# Minibinder edits against a lantibiotic ABC transporter ATP-binding protein

The target is a lantibiotic ABC transporter ATP-binding protein from Eubacteriales.

Target sequence: MSSVLTANKVTKTFKQKKALDEVSMDIKKGDIYGLIGKNGAGKTTLIRIICGLAAPTGGDIKLFDSSDLVSARKEIGTVIESPAFYPNMTAKQNLMAQCKLMGVKNTKCIPKILHMVGLEGTDKKKAKNFSLGMKQRLAIALSLVGEPKFLVLDEPTNGLDPEGIKEIRELILTLNEKYEITVLISSHILSELSKIATRYGILHQGKLLEEFTEEDLWKKCSENQNGELDLESYFLQVIGGNRQ

Starting binder: MSIDEDILKFRARFKENGVHLQRNFSPMAVELLEKILERKKGNMSDPIGIIEELVKALEEEEKKQ

This is the structural model for those sequences.
């Protein structure tokens, strides 16, 4: 009974197009789950269903082994592609506002969260003037208010420079290992994902073609030319084999 | 309607206007948000401004304690 997310044949149809077609997947407590797919594969649609921003056309999900999704979603923090911060406020003001909105009375978490995401030095700068990397770290900071047990990150490194990507990767590892937060990440930067993910799902054309552990990946990639983990080549093999 | 159902409804409305609400709101925040939206007759042309107004109203409610 260690599942954090169980999806059972989740389907989502928009008029005549199946954005998701009977997706079944399982995220276990303590995972960093890497959801892999090209743009248009259905990653964002699946994430929106998990977070309650869209309803499935068919199938169902459980969160924390519960069908009471309204209650379960209180334990989920999310960072989705659109702005997830209050642009006319500083980082501290953003976190204070989030605490007030959620009814979190003890604001001692704010200095801790600012330290965790590296925004301590932004005292007077409004979030609208943050770099993309700073905006992404602020979105993660806001998702941490209320001590969520499950963090859902949609392309959290998209558009970042190499140092920003490294910083977000290291933050995700800290959240998972030190704070025991289960994480779902969608990403197209597979070499970065392979450094942290413990479990993977390959989504293609609305279908979850494969789901496997980091250990399984080592077995699957051991047959590549250079003997190194090459998740990108494996991914291309999997989706190329289904191009019929 | 429960507080959780109310905030899911509000998350959908804000998303339609380009703002993703991060987390669930307290019962007081939901109540005040409903009053703000009613006064604005559901006008969502400034969804960030609505949230800023809500935070201000919550701060004012804290001072009454």
């Amino acid at each position: 009974m260690s599942s954090v997310l169980t999806a059972n044949k989740v389907t989502k149809t928009f008029k005549q197009k199946k954005a998701l077609d009977e997706v079944s997947m399982d995220i276990k407590k303590g995972d960093i789950y890497g959801l892999i797919g090209k743009n248009g594969a259905g990653k964002t649609t699946l994430i929106r269903i998990i977070c309650g921003l869209a309803a499935p056309t068919g199938g169902d999900i459980k969160l924390f082994d519960s069908s009471d999704l309204v209650s379960a979603r209180k334990e989920i923090g999310t960072v989705i592609e659109s702005p997830a911060f209050y642009p006319n406020m500083t980082a501290k003001q953003n976190l204070m506002a989030q605490c007030k909105l959620m009814g979190v009375k003890n604001t001692k978490c704010i200095p801790k969260i600012l330290h965790m995401v590296g925004l301590e030095g932004t005292d007077k700068k409004k979030a609208k003037n943050f770099s993309l990397g700073m905006k992404q770290r602020l979105a993660i900071a806001l998702s941490l208010v209320g001590e969520p047990k499950f963090l859902v990150l949609d392309e959290p490194t998209n558009g970042l420079d190499p140092e920003g990507i490294k910083e977000i990767r290291e933050l995700i590892l800290t959240l998972n290992e030190k704070y025991e937060i289960t994480v779902l990440i969608s990403s197209h930067i597979l070499s970065e994902l392979s450094k942290i993910a413990t479990r993977y799902g390959i989504l293609h054309q609305g279908k979850l073609l494969e789901e496997f552990t980091e250990e399984d990946l080592w077995k699957k990639c051991s047959e590549n030319q250079n003997g190194e983990l090459d998740l990108e080549s494996y991914f291309l093999q999997v989706i190329g084999g289904n191009r019929q | 309607m429960s507080i959780d159902e109310d905030i899911l409804k509000f998350r959908a409305r804000f998303k339609e206007n380009g703002v993703h609400l991060q987390r669930n709101f307290s019962p007081m925040a939901v109540e005040l948000l409903e009053k703000i939206l009613e006064r604005k007759k559901g006008n969502m042309s400034d969804p960030i401004g609505i949230i800023e107004e809500l935070v201000k109203a919550l701060e004012e409610e804290e001072k009454k304690q």

All structures and binding outcomes here are computed, not measured.

## Helix 1 and the adjoining loop

Round 1 puts phenylalanine in place of binder Lys15 and proline in place of Asn24. The predicted annotation is strongly affinity-enhancing. Lys15 sits against target Arg48, positive charge beside positive charge, whereas the phenyl ring rests on target Arg48, Leu53 and Glu81. Position 24 touches target Lys74 either way, and binder His20 gains backbone hydrogen bonds with target Ser82 and Ala84. Relieved repulsion and a stiffer loop may both contribute. Both edits enter the working design.

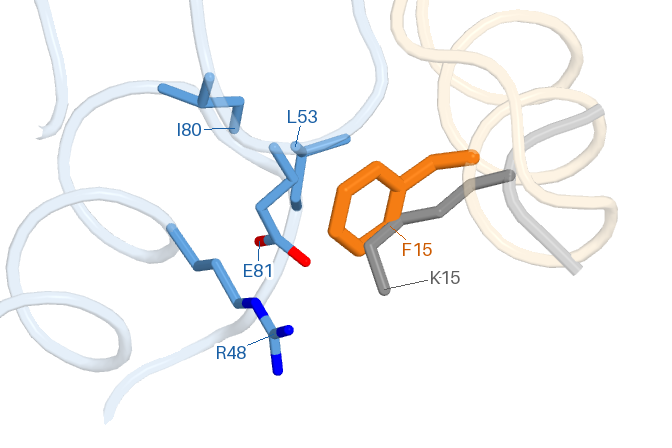
Phenylalanine in place of binder Lys15, with the old side chain gray, the new one orange, and target Arg48, Leu53, Ile80 and Glu81 blue. Only one of the repeated predictions is pictured each time, with dashes for its possible hydrogen bonds; the text goes by what most predictions agree on, which may be fewer bonds.

## The loop and helix 3

Round 2 tries phenylalanine in place of His20, methionine in place of Gln22, and leucine in place of both Ile51 and Val55: predicted binding holds about steady versus the working design, which is kept. Phe20 adds contact with target Cys51 and Leu53 but lacks histidine's hydrogen bond to Thr78. Met22 loses the bonds to target Thr78 and Ala84, while both leucines lie against target Tyr86. Extra nonpolar contact may offset the lost bonds.

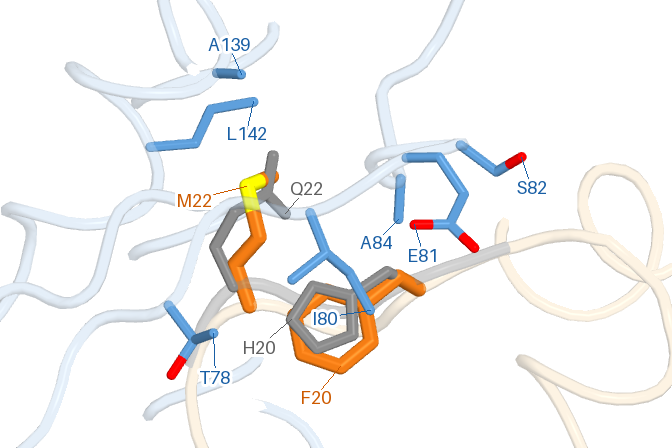
Methionine in place of binder Gln22 and phenylalanine in place of His20, near target Thr78, Ile80, Ala84 and Leu142.

In round 3, the model says leucine in place of both Phe25 and Glu52 weakens the interface. Position 25 still meets target Leu101, and position 52 moves from grazing target Tyr86 to resting on it, while binder Gln22 loses its packing against target Ala84. These small shifts do not clearly explain the decline. Neither edit is kept.

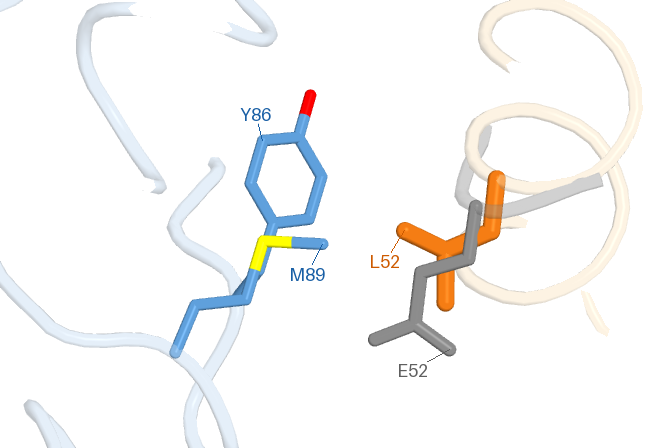
Leucine in place of binder Glu52, near target Tyr86 and Met89.

Round 4 combines arginine in place of Ala12, valine in place of Phe15, asparagine in place of His20 and leucine in place of Val55. The computed annotation is strongly affinity-reducing, and the set is dropped. Arg12 bonds to the backbone of target Leu53, but Val15 no longer reaches target Arg48 or Glu81. The binder loop also loses its backbone pairing with target Thr78, Ser82 and Ala84. These losses probably outweigh the new bond.

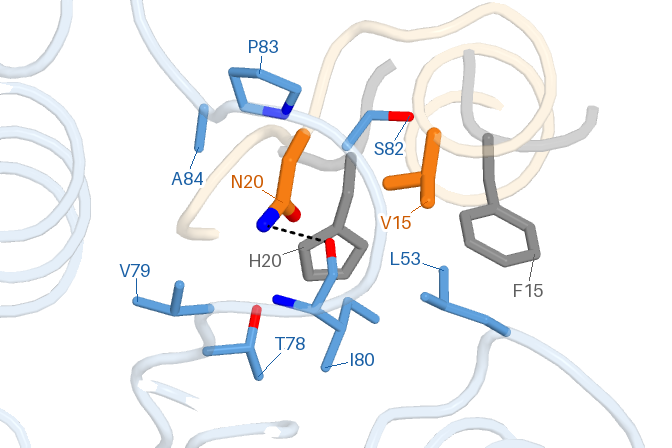
Asparagine in place of binder His20 and valine in place of Phe15, near target Leu53, Thr78, Ile80 and Ala84.

Round 5 tries arginine in place of Ala12, leucine in place of both Phe25 and Ile51, and isoleucine in place of Val55: predicted binding improves over the working design. Where alanine only brushes target Leu53, Arg12 lies against it and bonds to the Gly52 backbone, despite the target's nearby Arg73. Leu25 keeps contact with target Leu101, Leu51 gives up Leu101 but retains target Tyr86, and Ile55 now reaches that tyrosine too. No single edit can take the credit, and all four are carried forward.

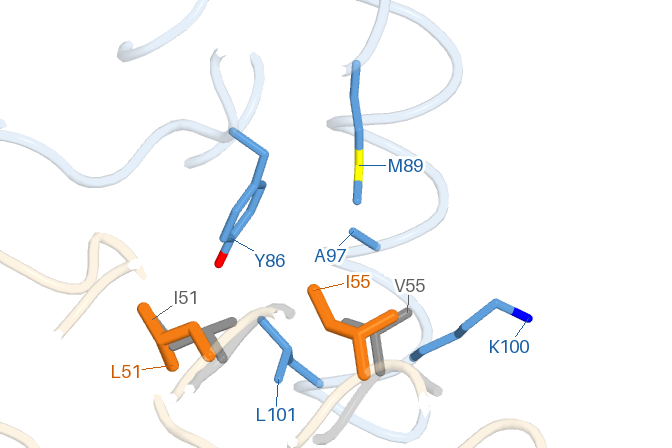
Isoleucine in place of binder Val55 and leucine in place of Ile51, near target Tyr86, Ala97 and Leu101.

## The interface arginines and helix 2

Round 6 puts methionine in place of Glu5, arginine in place of Leu8, aspartate in place of Phe15 and tryptophan in place of Arg23. The model says this greatly weakens the interface, so none is kept. Arg23 bonds to the backbone of target Lys74, Ile76 and Val145, a network tryptophan does not reproduce. Asp15 forms a salt bridge with target Arg48 but sits near the target's negative Glu81. Met5 and Arg8 find no stable partner, so Leu8's contact with target Gly52 is lost too.

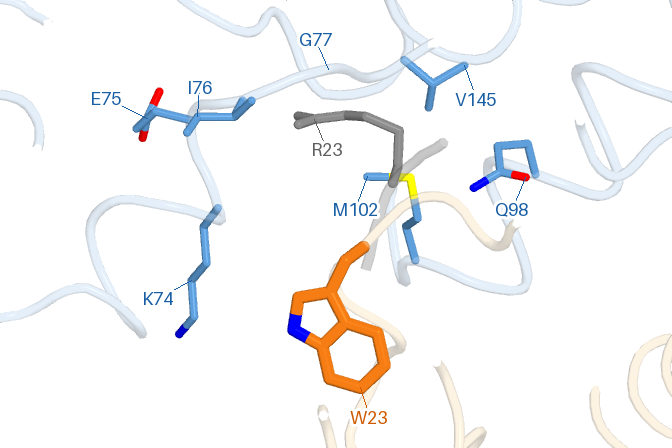
Tryptophan in place of binder Arg23, near target Lys74, Ile76, Met102 and Val145.

Round 7, isoleucine in place of Arg12 and tyrosine in place of Arg23, is predicted to be affinity-reducing. Ile12 only skims target Leu53, and Tyr23 leans on target Arg73 and Lys74. Both arginines' hydrogen bonds to the target backbone disappear, suggesting that its carbonyls suit arginine's long reach and multiple donors. The working design keeps both arginines.

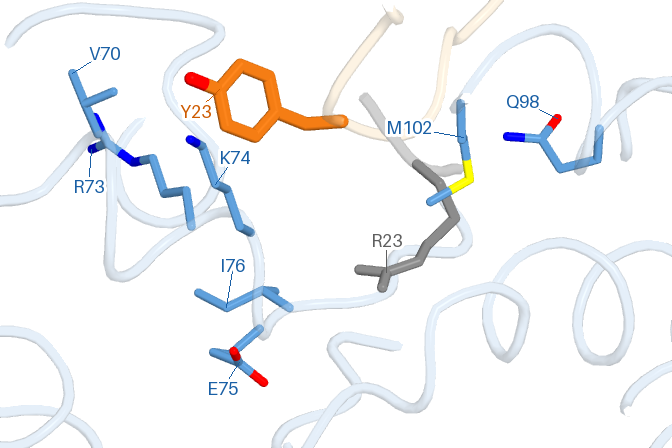
Tyrosine in place of binder Arg23, near target Arg73, Lys74, Ile76 and Met102.

Round 8 tries tyrosine in place of Ala29 in helix 2: predicted binding deteriorates versus the working design. The ring settles on target Leu101, which alanine hardly reaches, but binder Leu58 loses its contact with that residue. The larger side chain may crowd an occupied patch. Alanine stays.

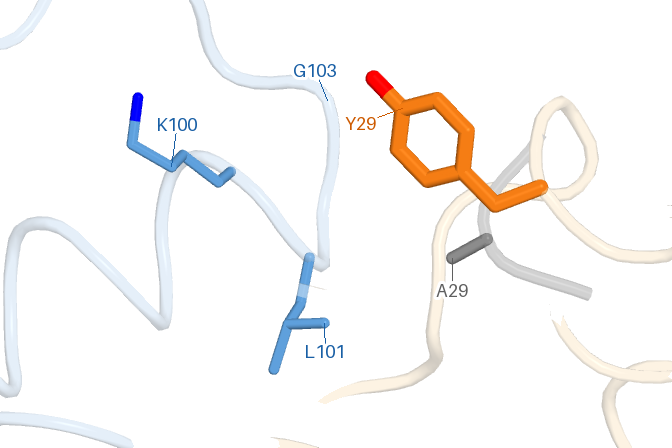
Tyrosine in place of binder Ala29, near target Lys100, Leu101 and Gly103.

In round 9, the model says tyrosine in place of Arg11 with glutamate in place of Arg12 sharply weakens the interface. Both new side chains touch target Leu53, but the arginines' hydrogen bonds to target Thr78 and Gly52 are gone. Glutamate cannot donate to a backbone carbonyl, and packing appears a poor substitute here. Both edits are dropped.

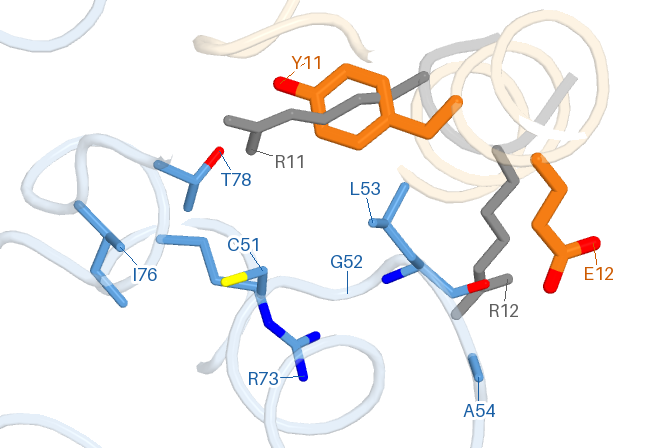
Tyrosine in place of binder Arg11 and glutamate in place of Arg12, near target Gly52, Leu53 and Thr78.

## Helix 3 and the surrounding contacts

Round 10 combines methionine in place of Arg11, arginine in place of both Gln22 and Leu58, and valine in place of Leu51. The predicted annotation is strongly affinity-reducing, and none is kept. The variant cannot be placed reliably, so its contacts are unknown. In the working design, Gln22 fits against target Thr78, Pro83, Leu142 and Ser143, and Leu58 against target Leu101; both sites plausibly resist a long, charged side chain.

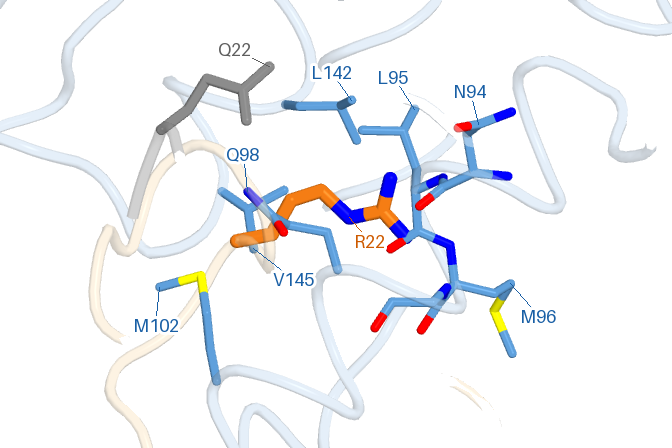
Arginine in place of binder Gln22, with the variant overlaid on the earlier design's pose, near target Gln98, Met102, Leu142 and Val145.

Round 11 tries tyrosine in place of Leu54: modelled binding declines relative to the working design. Tyrosine keeps contact with target Leu101 and adds a hydrogen bond to the backbone of target Lys100, yet binder Leu58 again parts from Leu101. As in round 8, crowding is a reasonable inference. Leucine stays.

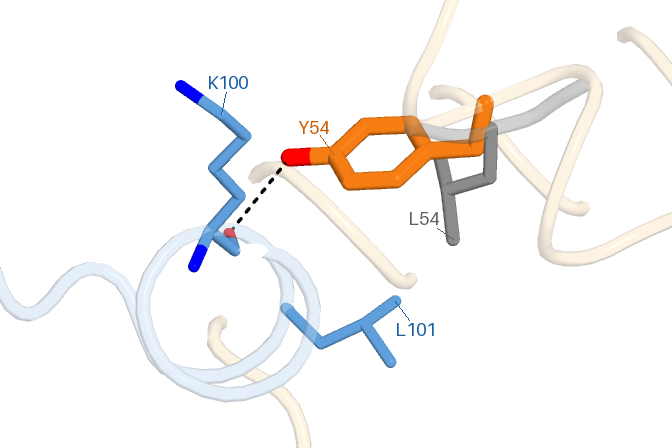
Tyrosine in place of binder Leu54, near target Lys100 and Leu101.

Round 12 puts valine in place of both Glu5 and Glu62, phenylalanine in place of Leu51 and arginine in place of Glu59. The model says the interface is much weaker, and the set is dropped. No dependable pose emerges. Before the edits, Glu59 touches target Lys100 and Glu62 forms a salt bridge with it, so removing both acids and adding a positive charge may hurt, as may extra bulk beside target Tyr86.

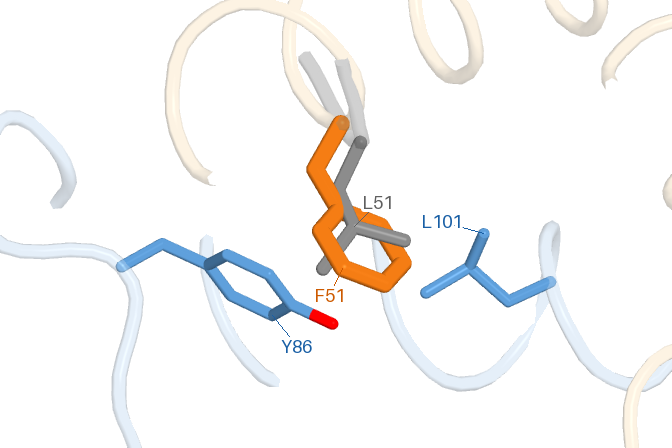
Phenylalanine in place of binder Leu51, near target Tyr86 and Leu101.

## Helix 1, the loop and the target's Tyr86–Leu101 patch

Round 13 combines serine in place of Arg11, lysine in place of Phe15, leucine in place of Gly18 and histidine in place of Leu21. The computed annotation is strongly affinity-reducing. The binder shifts, and none of the new residues holds a stable contact. Arg11's bond to target Thr78 and Phe15's packing vanish, and a new salt bridge from binder Glu16 to target Arg48 apparently cannot compensate. The working design is unchanged.

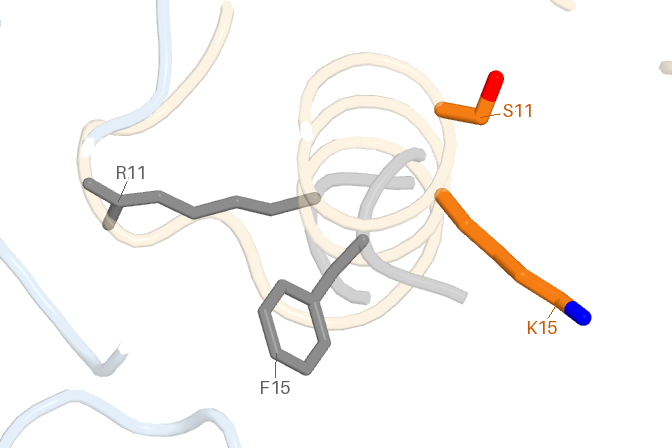
Lysine in place of binder Phe15 and serine in place of Arg11, with the old binder overlaid on the new pose and no target residue near enough to draw.

Round 14 tries tyrosine in place of Leu25: predicted binding holds roughly steady versus the working design. Either side chain rests on target Leu101, suggesting that this loop position has room for a ring. Leucine is retained.

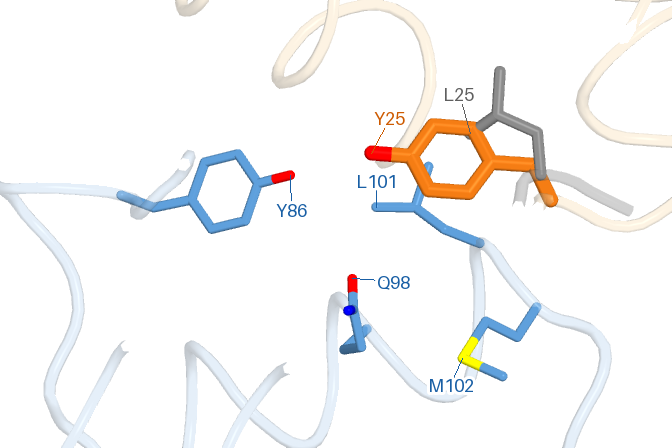
Tyrosine in place of binder Leu25, near target Tyr86, Gln98, Leu101 and Met102.

In round 15, the model says lysine in place of Asp6 strengthens the interface. Neither residue at this helix 1 position touches the target consistently, so the contacts do not explain the gain. Lys6 joins the working design.

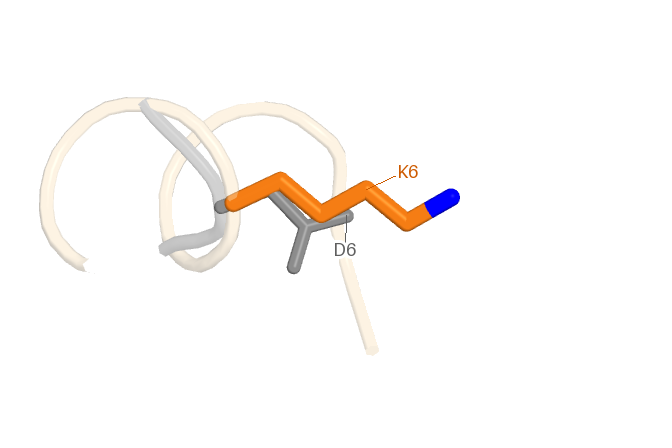
Lysine in place of binder Asp6, with no target residue near enough to draw.

Round 16, phenylalanine in place of both Leu25 and Leu51, is predicted to be strongly affinity-reducing. The positions keep their respective partners, target Leu101 and Tyr86, while binder Gln22 loses contact with target Pro83. Since position 25 tolerates tyrosine, the ring at 51 is the likelier cause, though it is never tested alone. Neither edit is kept.

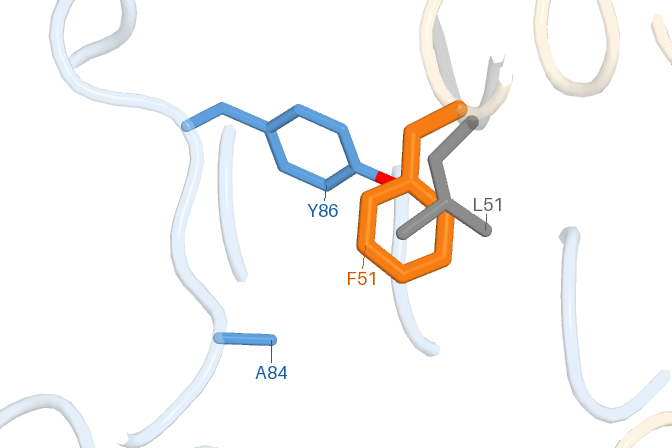
Phenylalanine in place of binder Leu51, near target Ala84 and Tyr86.

## The whole interface

The best design in the series comes from round 15 and is predicted to bind far better than the start. It carries Lys6, Arg12, Phe15, Pro24, Leu25, Leu51 and Ile55.

Final binder: MSIDEKILKFRRRFFENGVHLQRPLSPMAVELLEKILERKKGNMSDPIGILEELIKALEEEEKKQ

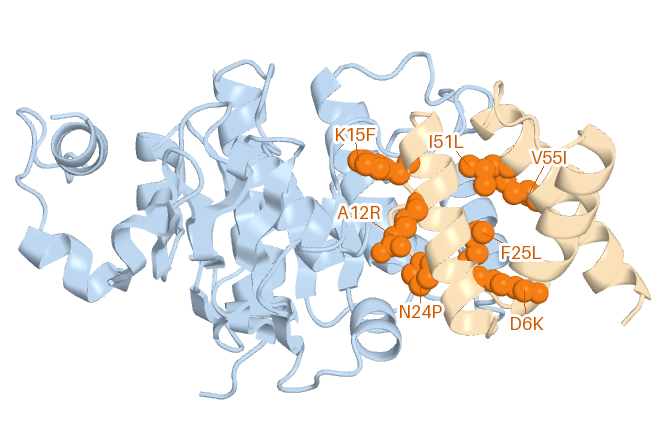
The final complex, with the target pale blue, the binder pale orange and the side chains that differ from the start as orange spheres.

On binder helix 1, the predictions favor phenylalanine at 15, lying across target Arg48, Leu53, Ile80 and Glu81, and arginines at 11 and 12 that bond to target Thr78 and Gly52. They also favor lysine over aspartate at 6, for reasons that remain unclear. In the loop, they favor backbone pairing through His20 and Gln22 with target Thr78, Ser82 and Ala84, along with an arginine at 23 to reach the backbone of target Lys74, Ile76 and Val145. Binder position 25 accepts leucine or tyrosine.

On helix 3, the predictions favor aliphatic side chains at 51, 54, 55 and 58 over target Tyr86 and Leu101, with glutamates at 59 and 62 beside target Lys100. Single edits argue against tyrosine at binder positions 29 and 54. Combined edits argue, less directly, against phenylalanine at 51, small or charged residues at 15, arginine at 22 or 58, and replacing the arginines at 11, 12 and 23.